The target is a bacterial UPF0033 domain-containing protein.

Target sequence: MTGVSRDQLRAEKTLDVRGLFNPIDCRSLGVIKLALQDMRPGQVLEVLANRFQQREIQAWVRKFSHRLLREVDEQGLVRIYIEKGR

Starting minibinder sequence: MSDREIRRFAERFRPEYMRLARRFFYEEGNPEALEELNRYGDRIYRALLRFLRRRGVSRREAPSVIFRFRRILMRWAFDN

This is the structural model for those sequences.
Amino acid sequence: MTGVSRDQLRAEKTLDVRGLFNPIDCRSLGVIKLALQDMRPGQVLEVLANRFQQREIQAWVRKFSHRLLREVDEQGLVRIYIEKGR
Amino acid sequence: MSDREIRRFAERFRPEYMRLARRFFYEEGNPEALEELNRYGDRIYRALLRFLRRRGVSRREAPSVIFRFRRILMRWAFDN
């Protein structure tokens, strides 16, 4: 029962939005919203983003009452773990 | 290029951009609504590039202007 690390997050889905970055539109935020809509509260979405996207994802997640659980910057690859809120 | 000048250019897109962003992010969050929002964003971007070219914005300055323009749109999308 306790063989799983408490620091290990179990994501229901993983999204790579790095290729969706467009300076003008909300494409990356759009697919994140759609993914979360198909999930149940408490489930975790892992988002693979670049550093330019990180701040806007943080702001969006908090504005729409989801929860940022963890962010890990792996030399420019930012892994963002989002818990589906209500 | 000044923030005021950037904002003045951006204002022409505000009504439709806000309508589409509100529809997708706050109302009908479906793939069709997202595609419509993205299509309008593409139109805005093409217009912005033409605007920067007309104003003689250098290749060095253009990325800064584009990101400052983006932040205006993001503020409008989520300020409601």

All structures and effects described here are computed, so each outcome reflects a prediction and not a laboratory measurement.

## Variant 1

Q: What happens when the binder takes Ile44Leu + Phe78Leu, in its second and third helices?

A: Predicted affinity decreases sharply, and the starting design remains the baseline. Ile44 originally rests on target Ile24, and Phe78 on target Leu29, Trp60 and Phe64. The variant cannot be placed reliably, so neither mutation can be singled out.

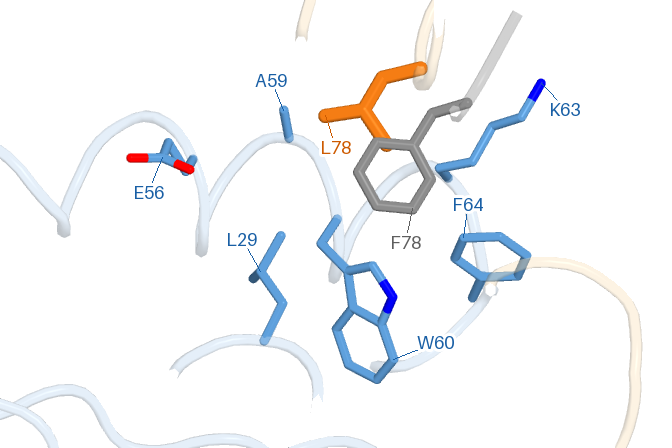
Phe78Leu near target Leu29, Trp60 and Phe64, with the old side chain gray, the new one orange and target residues blue. Only one of the repeated predictions is pictured each time, with dashes for its possible hydrogen bonds; the text counts only contacts that most of the models share.

## Variant 2

Q: How does Asn30Thr, in the loop after the binder's first helix, fare?

A: It scores above the baseline and is carried forward. Both side chains only graze target Leu34, but binder Arg70 and Leu73 now reach target Ile24. The benefit may therefore be indirect.

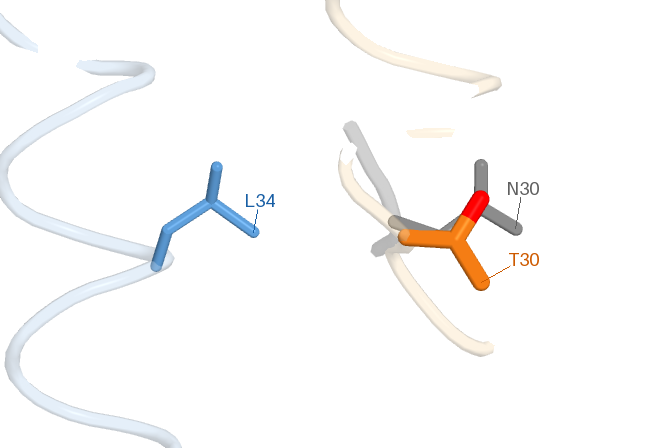
Asn30Thr beside target Leu34.

## Variant 3

Q: What follows from Phe25Thr + Arg70Ile, in the binder's first and third helices?

A: The modelled interaction gets much weaker, with no dependable binding position. In the baseline, Phe25 lies against target Cys26, Leu29, Gly30, Lys33 and Trp60. Arg70 hydrogen-bonds to the backbone of target Pro23 and Asp25 and forms a salt bridge with target Glu56. Threonine lacks the ring and isoleucine the charge, so either loss could matter.

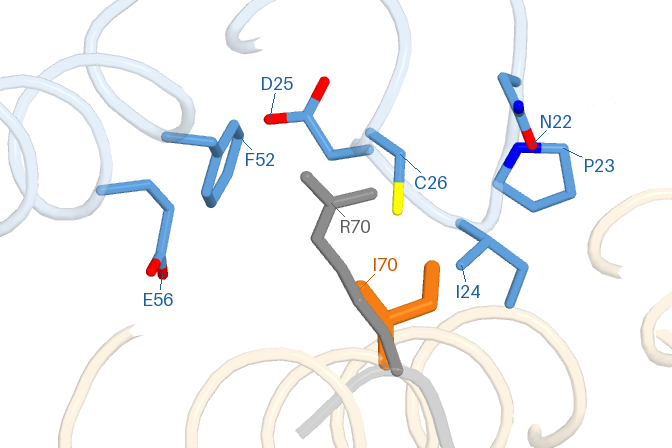
Arg70Ile near target Pro23, Asp25 and Glu56.

## Variant 4

Q: What if Tyr45Lys, in the binder's second helix, is combined with Phe78Leu?

A: The pair is predicted to diminish binding greatly. Lys45 keeps the tyrosine's contact with target Ile24 but misses target Pro23. Leu78 still meets target Trp60 but lets go of Leu29 and Phe64. Both rings probably cover nonpolar surface that their replacements cannot, though their separate shares are unknown.

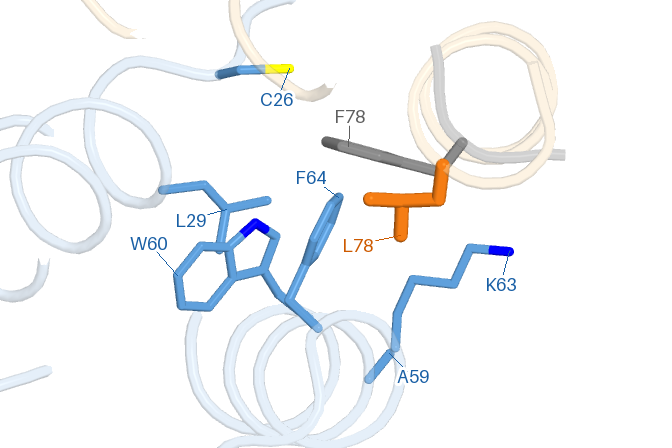
Phe78Leu near target Leu29, Trp60 and Phe64.

## Variant 5

Q: What does Leu34Arg do in the binder's second helix?

A: Predicted affinity stays about level, and the baseline is kept. Arginine touches target Gly30 and Leu34 as leucine does, presumably through its nonpolar stem. Backbone hydrogen bonds form between binder Phe24, Phe25 and Glu27 and target Lys33, while binder Pro31 slips off target Leu34.

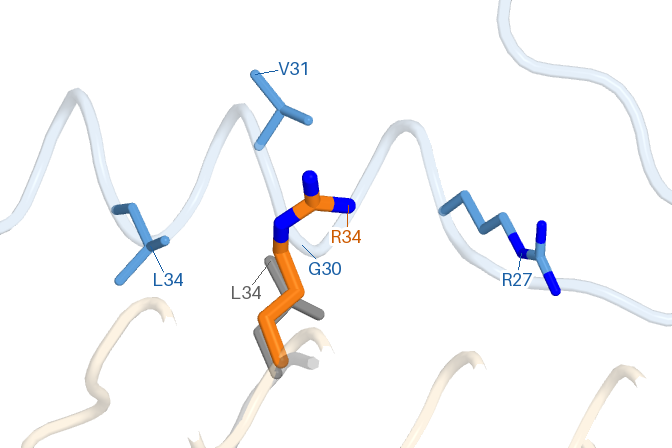
Leu34Arg near target Gly30 and Leu34.

## Variant 6

Q: How does the charge reversal Glu28Arg play out in the binder's loop?

A: The modelled interaction gets stronger, making this the new baseline. Glutamate has no lasting contact, whereas arginine lies against target Gln37 and forms a salt bridge with target Asp38. The backbone bonds to target Lys33 appear again, but they brought no net gain in variant 5, so the charge pairing is the likelier cause.

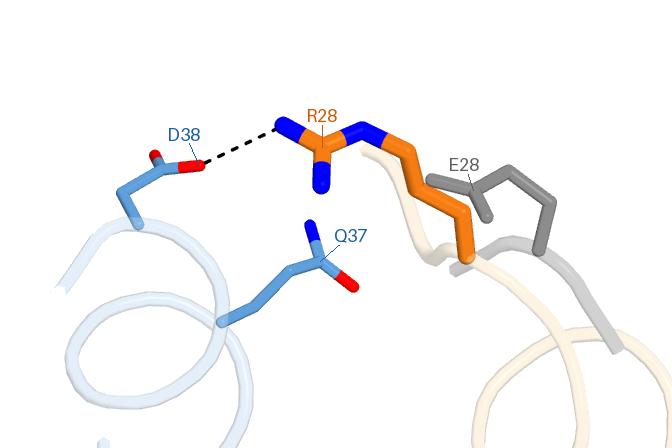
Glu28Arg near target Gln37 and Asp38.

## Variant 7

Q: What about Thr30Asn + Pro31Arg, where the binder's loop enters its second helix?

A: This variant scores far below the baseline. Both positions only brush target Leu34 before and after, and binder Phe25 loses its backbone bond to target Lys33. Undoing Asn30Thr and removing a rigid proline may together unsettle the loop.

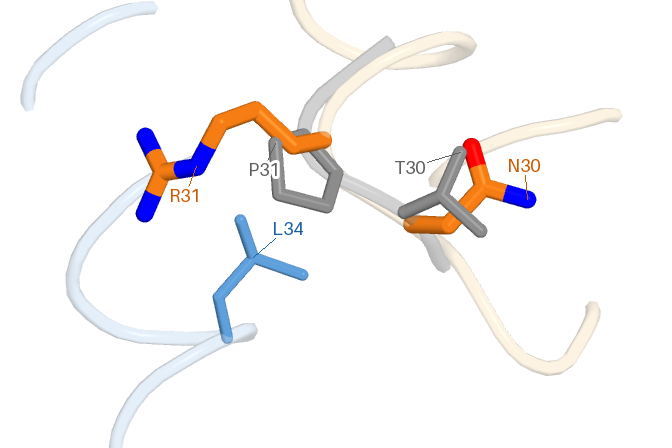
Thr30Asn + Pro31Arg beside target Leu34.

## Variant 8

Q: What is the effect of Arg70Met alone, in the binder's third helix?

A: Predicted affinity decreases. Methionine sits against target Pro23 and Ile24, but gives up arginine's salt bridge to target Glu56 and its hydrogen bonds to the backbone of target Asn22, Pro23 and Asp25. Nonpolar contact apparently cannot replace this polar network.

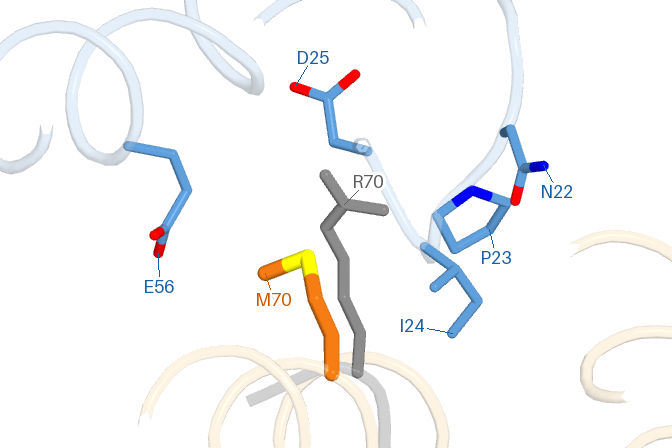
Arg70Met near target Asn22, Pro23, Ile24, Asp25 and Glu56.

## Variant 9

Q: How does the binder respond to Phe25Tyr + Leu37Ala, in its first and second helices?

A: The modelled interaction gets weaker. Tyrosine keeps most of phenylalanine's packing and adds hydrogen bonds to the backbone of target Cys26 and Gly30. Binder position 37 has no persistent target contact either way. Burying a hydroxyl may be costly, or alanine may support the binder's fold less well; this variant cannot distinguish the two.

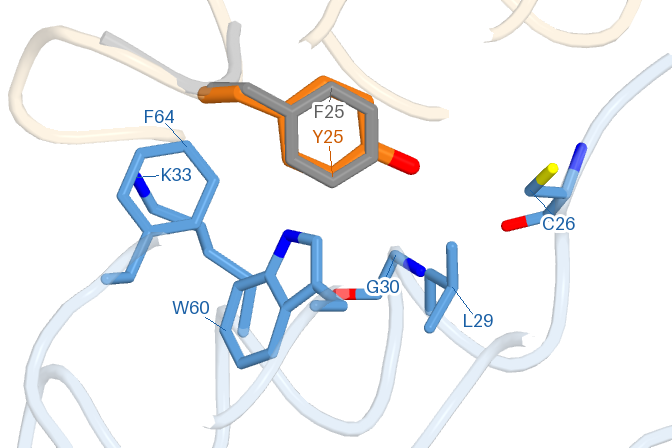
Phe25Tyr near target Cys26, Gly30 and Trp60.

## Variant 10

Q: What happens with Phe25Val by itself?

A: It is predicted to diminish binding substantially. Valine touches only target Phe64, abandoning Cys26, Leu29, Gly30, Lys33 and Trp60, and binder Phe78 loses target Phe64. Being hydrophobic is evidently not enough here: the site seems to need a large ring's reach.

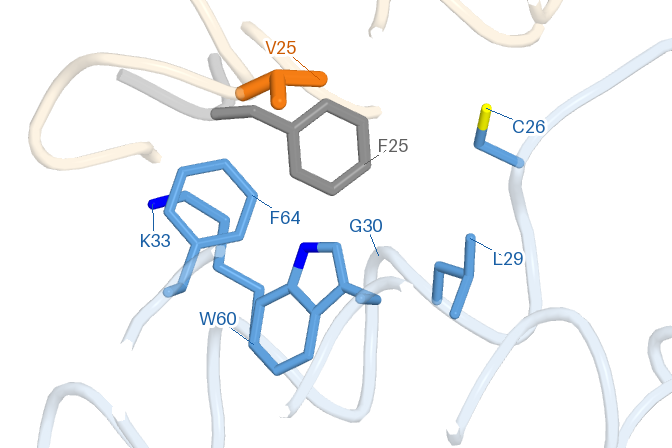
Phe25Val near target Leu29, Trp60 and Phe64.

## Variant 11

Q: Where does Tyr26Met, at the start of the binder's loop, leave the design?

A: It scores below the baseline. Both residues contact target Phe64, so no lost partner explains the drop. A flat ring may suit that phenylalanine better than a flexible chain does.

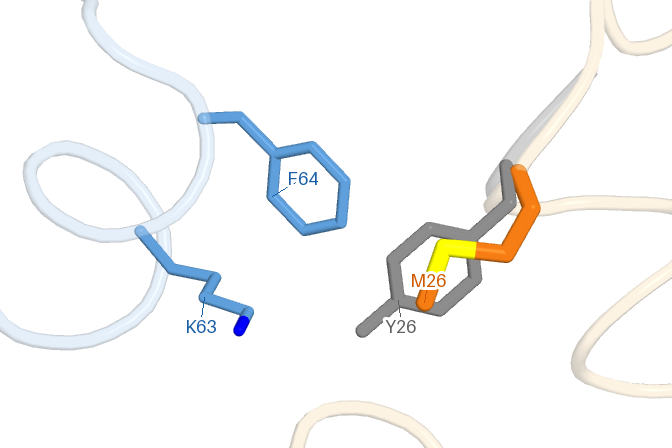
Tyr26Met near target Lys63 and Phe64.

## Variant 12

Q: And what does Tyr26Trp do at the same position?

A: Predicted affinity is essentially unchanged, so tyrosine stays. Tryptophan keeps target Phe64 and also reaches target Lys63. This fits a preference for an aromatic residue, with no reward for extra size.

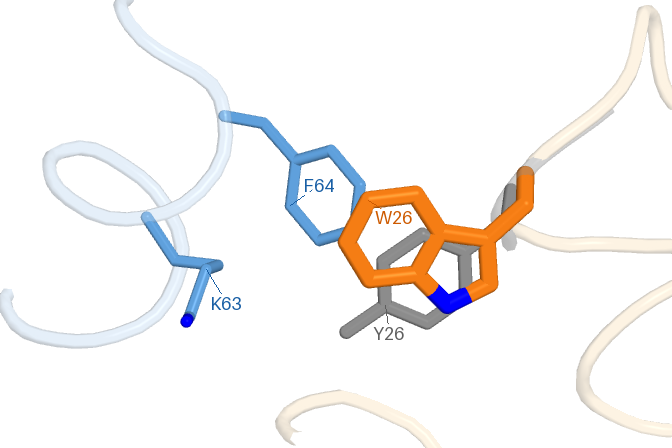
Tyr26Trp near target Lys63 and Phe64.

## Variant 13

Q: What comes of Phe25Ile + Leu48Ile, in the binder's first and second helices?

A: Predicted affinity decreases steeply. Ile48 settles onto target Ile24, which leucine only skims, while binder Phe69 loses that contact. Ile25 keeps the backbone bond to target Lys33, but its side chain meets only target Phe64. The resemblance to Phe25Val points toward the missing ring.

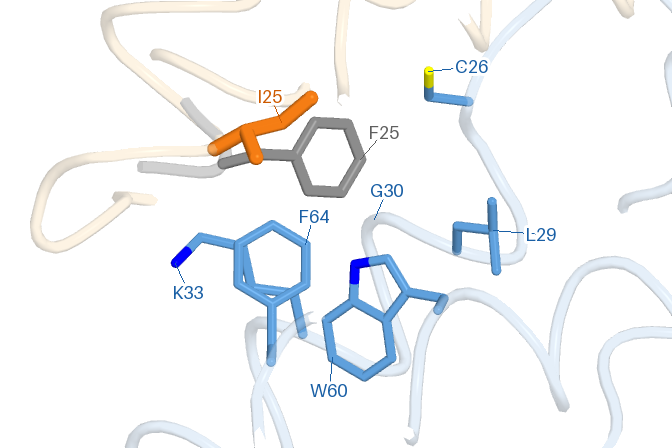
Phe25Ile near target Leu29, Trp60 and Phe64.

## Variant 14

Q: How does Tyr45Ile + Phe78Tyr compare with the baseline?

A: The modelled interaction gets weaker. Ile45 holds target Ile24 but, like lysine earlier, misses target Pro23. Tyr78 retains target Leu29, Trp60 and Phe64 while losing a backbone hydrogen bond to target Lys63. Either mutation could be responsible.

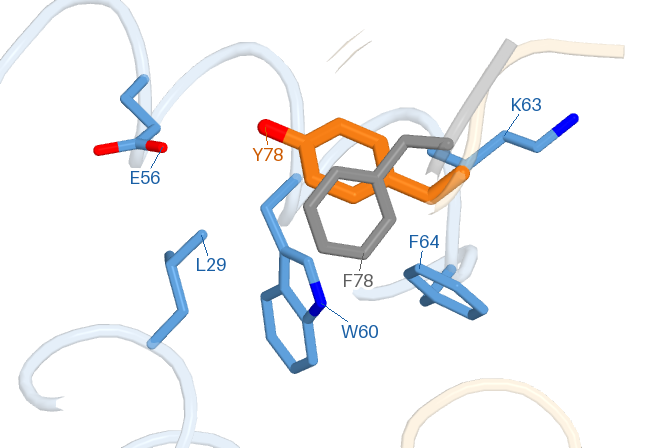
Phe78Tyr near target Leu29, Trp60, Lys63 and Phe64.

## Variant 15

Q: What follows from Phe25Trp + Gly41Leu, in the binder's first and second helices?

A: The pair is predicted to boost binding and becomes the baseline. Tryptophan covers the same target residues as phenylalanine, though without its backbone bond to Lys33. Glycine hardly reaches target Ile24, whereas Leu41 lies against target Asp25 and Cys26. Binder Asn38 gains a hydrogen bond to the backbone of target Cys26, while binder Met74 loses that cysteine. The added bulk plausibly fills empty space, but neither mutation is tested alone.

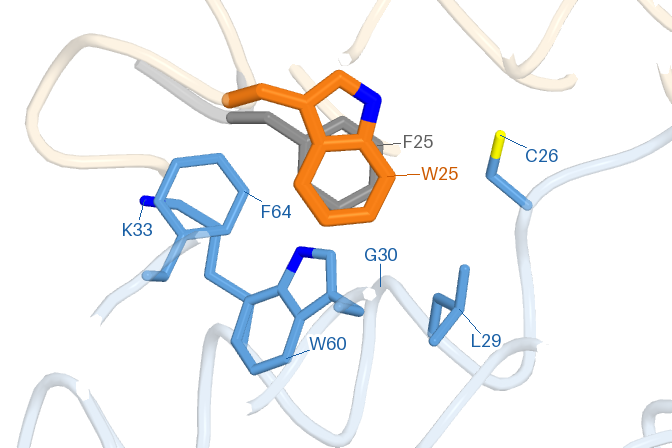
Phe25Trp near target Cys26, Leu29, Gly30, Lys33 and Trp60.

## Variant 16

Q: What does Leu34Met do in the binder's second helix?

A: It scores well below the baseline. Leucine now touches target Cys26 and Gly30; methionine keeps Gly30 but trades Cys26 for target Val31 and Leu34. Binder Leu37 also loses target Cys26. Arginine was tolerated here on an earlier baseline, so the cost may be specific to the newer packing around that cysteine.

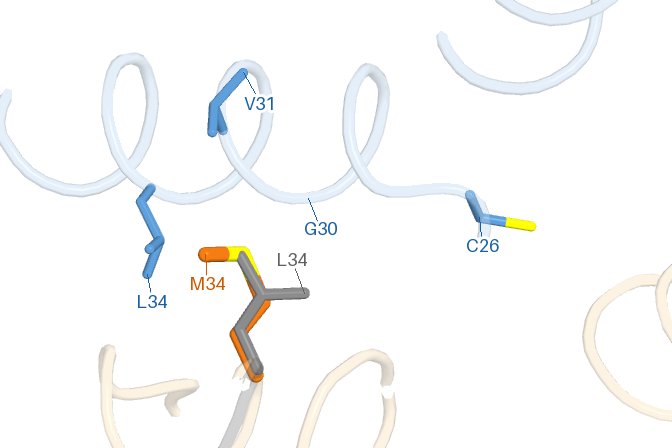
Leu34Met near target Cys26, Gly30, Val31 and Leu34.

## Variant 17

Q: How does Arg70Leu fare in the binder's third helix?

A: Predicted affinity decreases, and the baseline stands. Leucine touches only target Ile24, giving up arginine's backbone hydrogen bonds and its salt bridge to target Glu56. Binder Ile44 also loses target Ile24. As with methionine, the missing polar network is the probable cause.

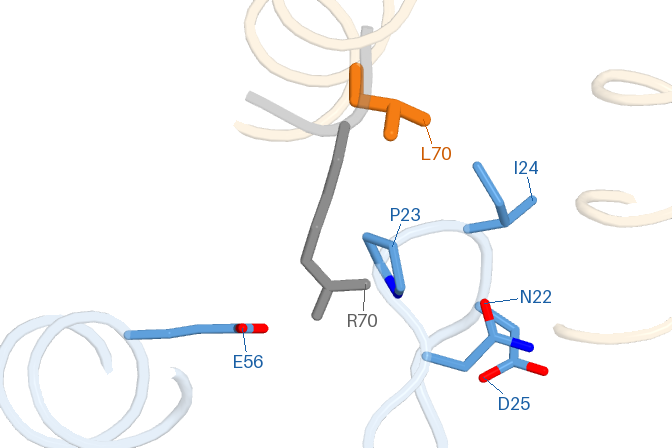
Arg70Leu near target Asn22, Pro23, Ile24, Asp25 and Glu56.

## What the predictions favor

The best design is variant 15, carrying Phe25Trp + Glu28Arg + Asn30Thr + Gly41Leu. It scores far above the start, with a confidently modelled interface.

Final sequence: MSDREIRRFAERFRPEYMRLARRFWYERGTPEALEELNRYLDRIYRALLRFLRRRGVSRREAPSVIFRFRRILMRWAFDN

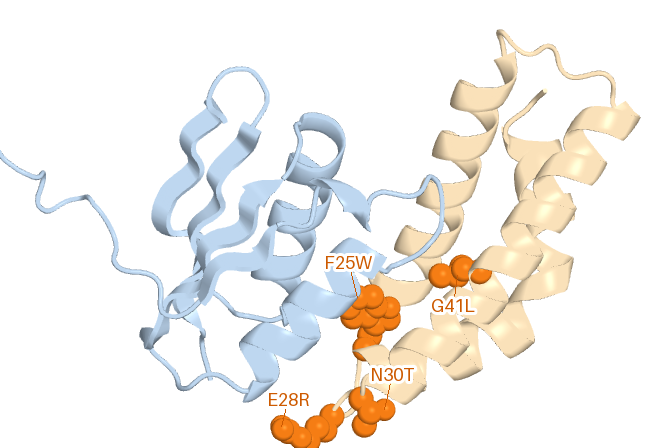
The final complex, with the target pale blue, the binder pale orange and side chains that differ from the start as orange spheres.

The predictions favor aromatic cover for the target's nonpolar surface. Binder position 25 suits phenylalanine or tryptophan against target Cys26, Leu29, Gly30, Lys33 and Trp60. Position 26 suits tyrosine or tryptophan beside target Phe64. Binder Phe78 on target Trp60 and Phe64, and binder Tyr45 on target Pro23 and Ile24, look worth keeping, although they are only changed in pairs. Leucines at binder positions 34, 37 and 41 gather around target Cys26.

They also favor arginine at two binder positions: 70, facing target Glu56 and the backbone of the neighboring target loop, and 28, facing target Asp38. In the binder's loop, Thr30 is preferred to asparagine.

The choices to avoid are small or branched side chains at binder position 25, nonpolar replacements for Arg70, methionine at 26 and, in the final packing, methionine at 34.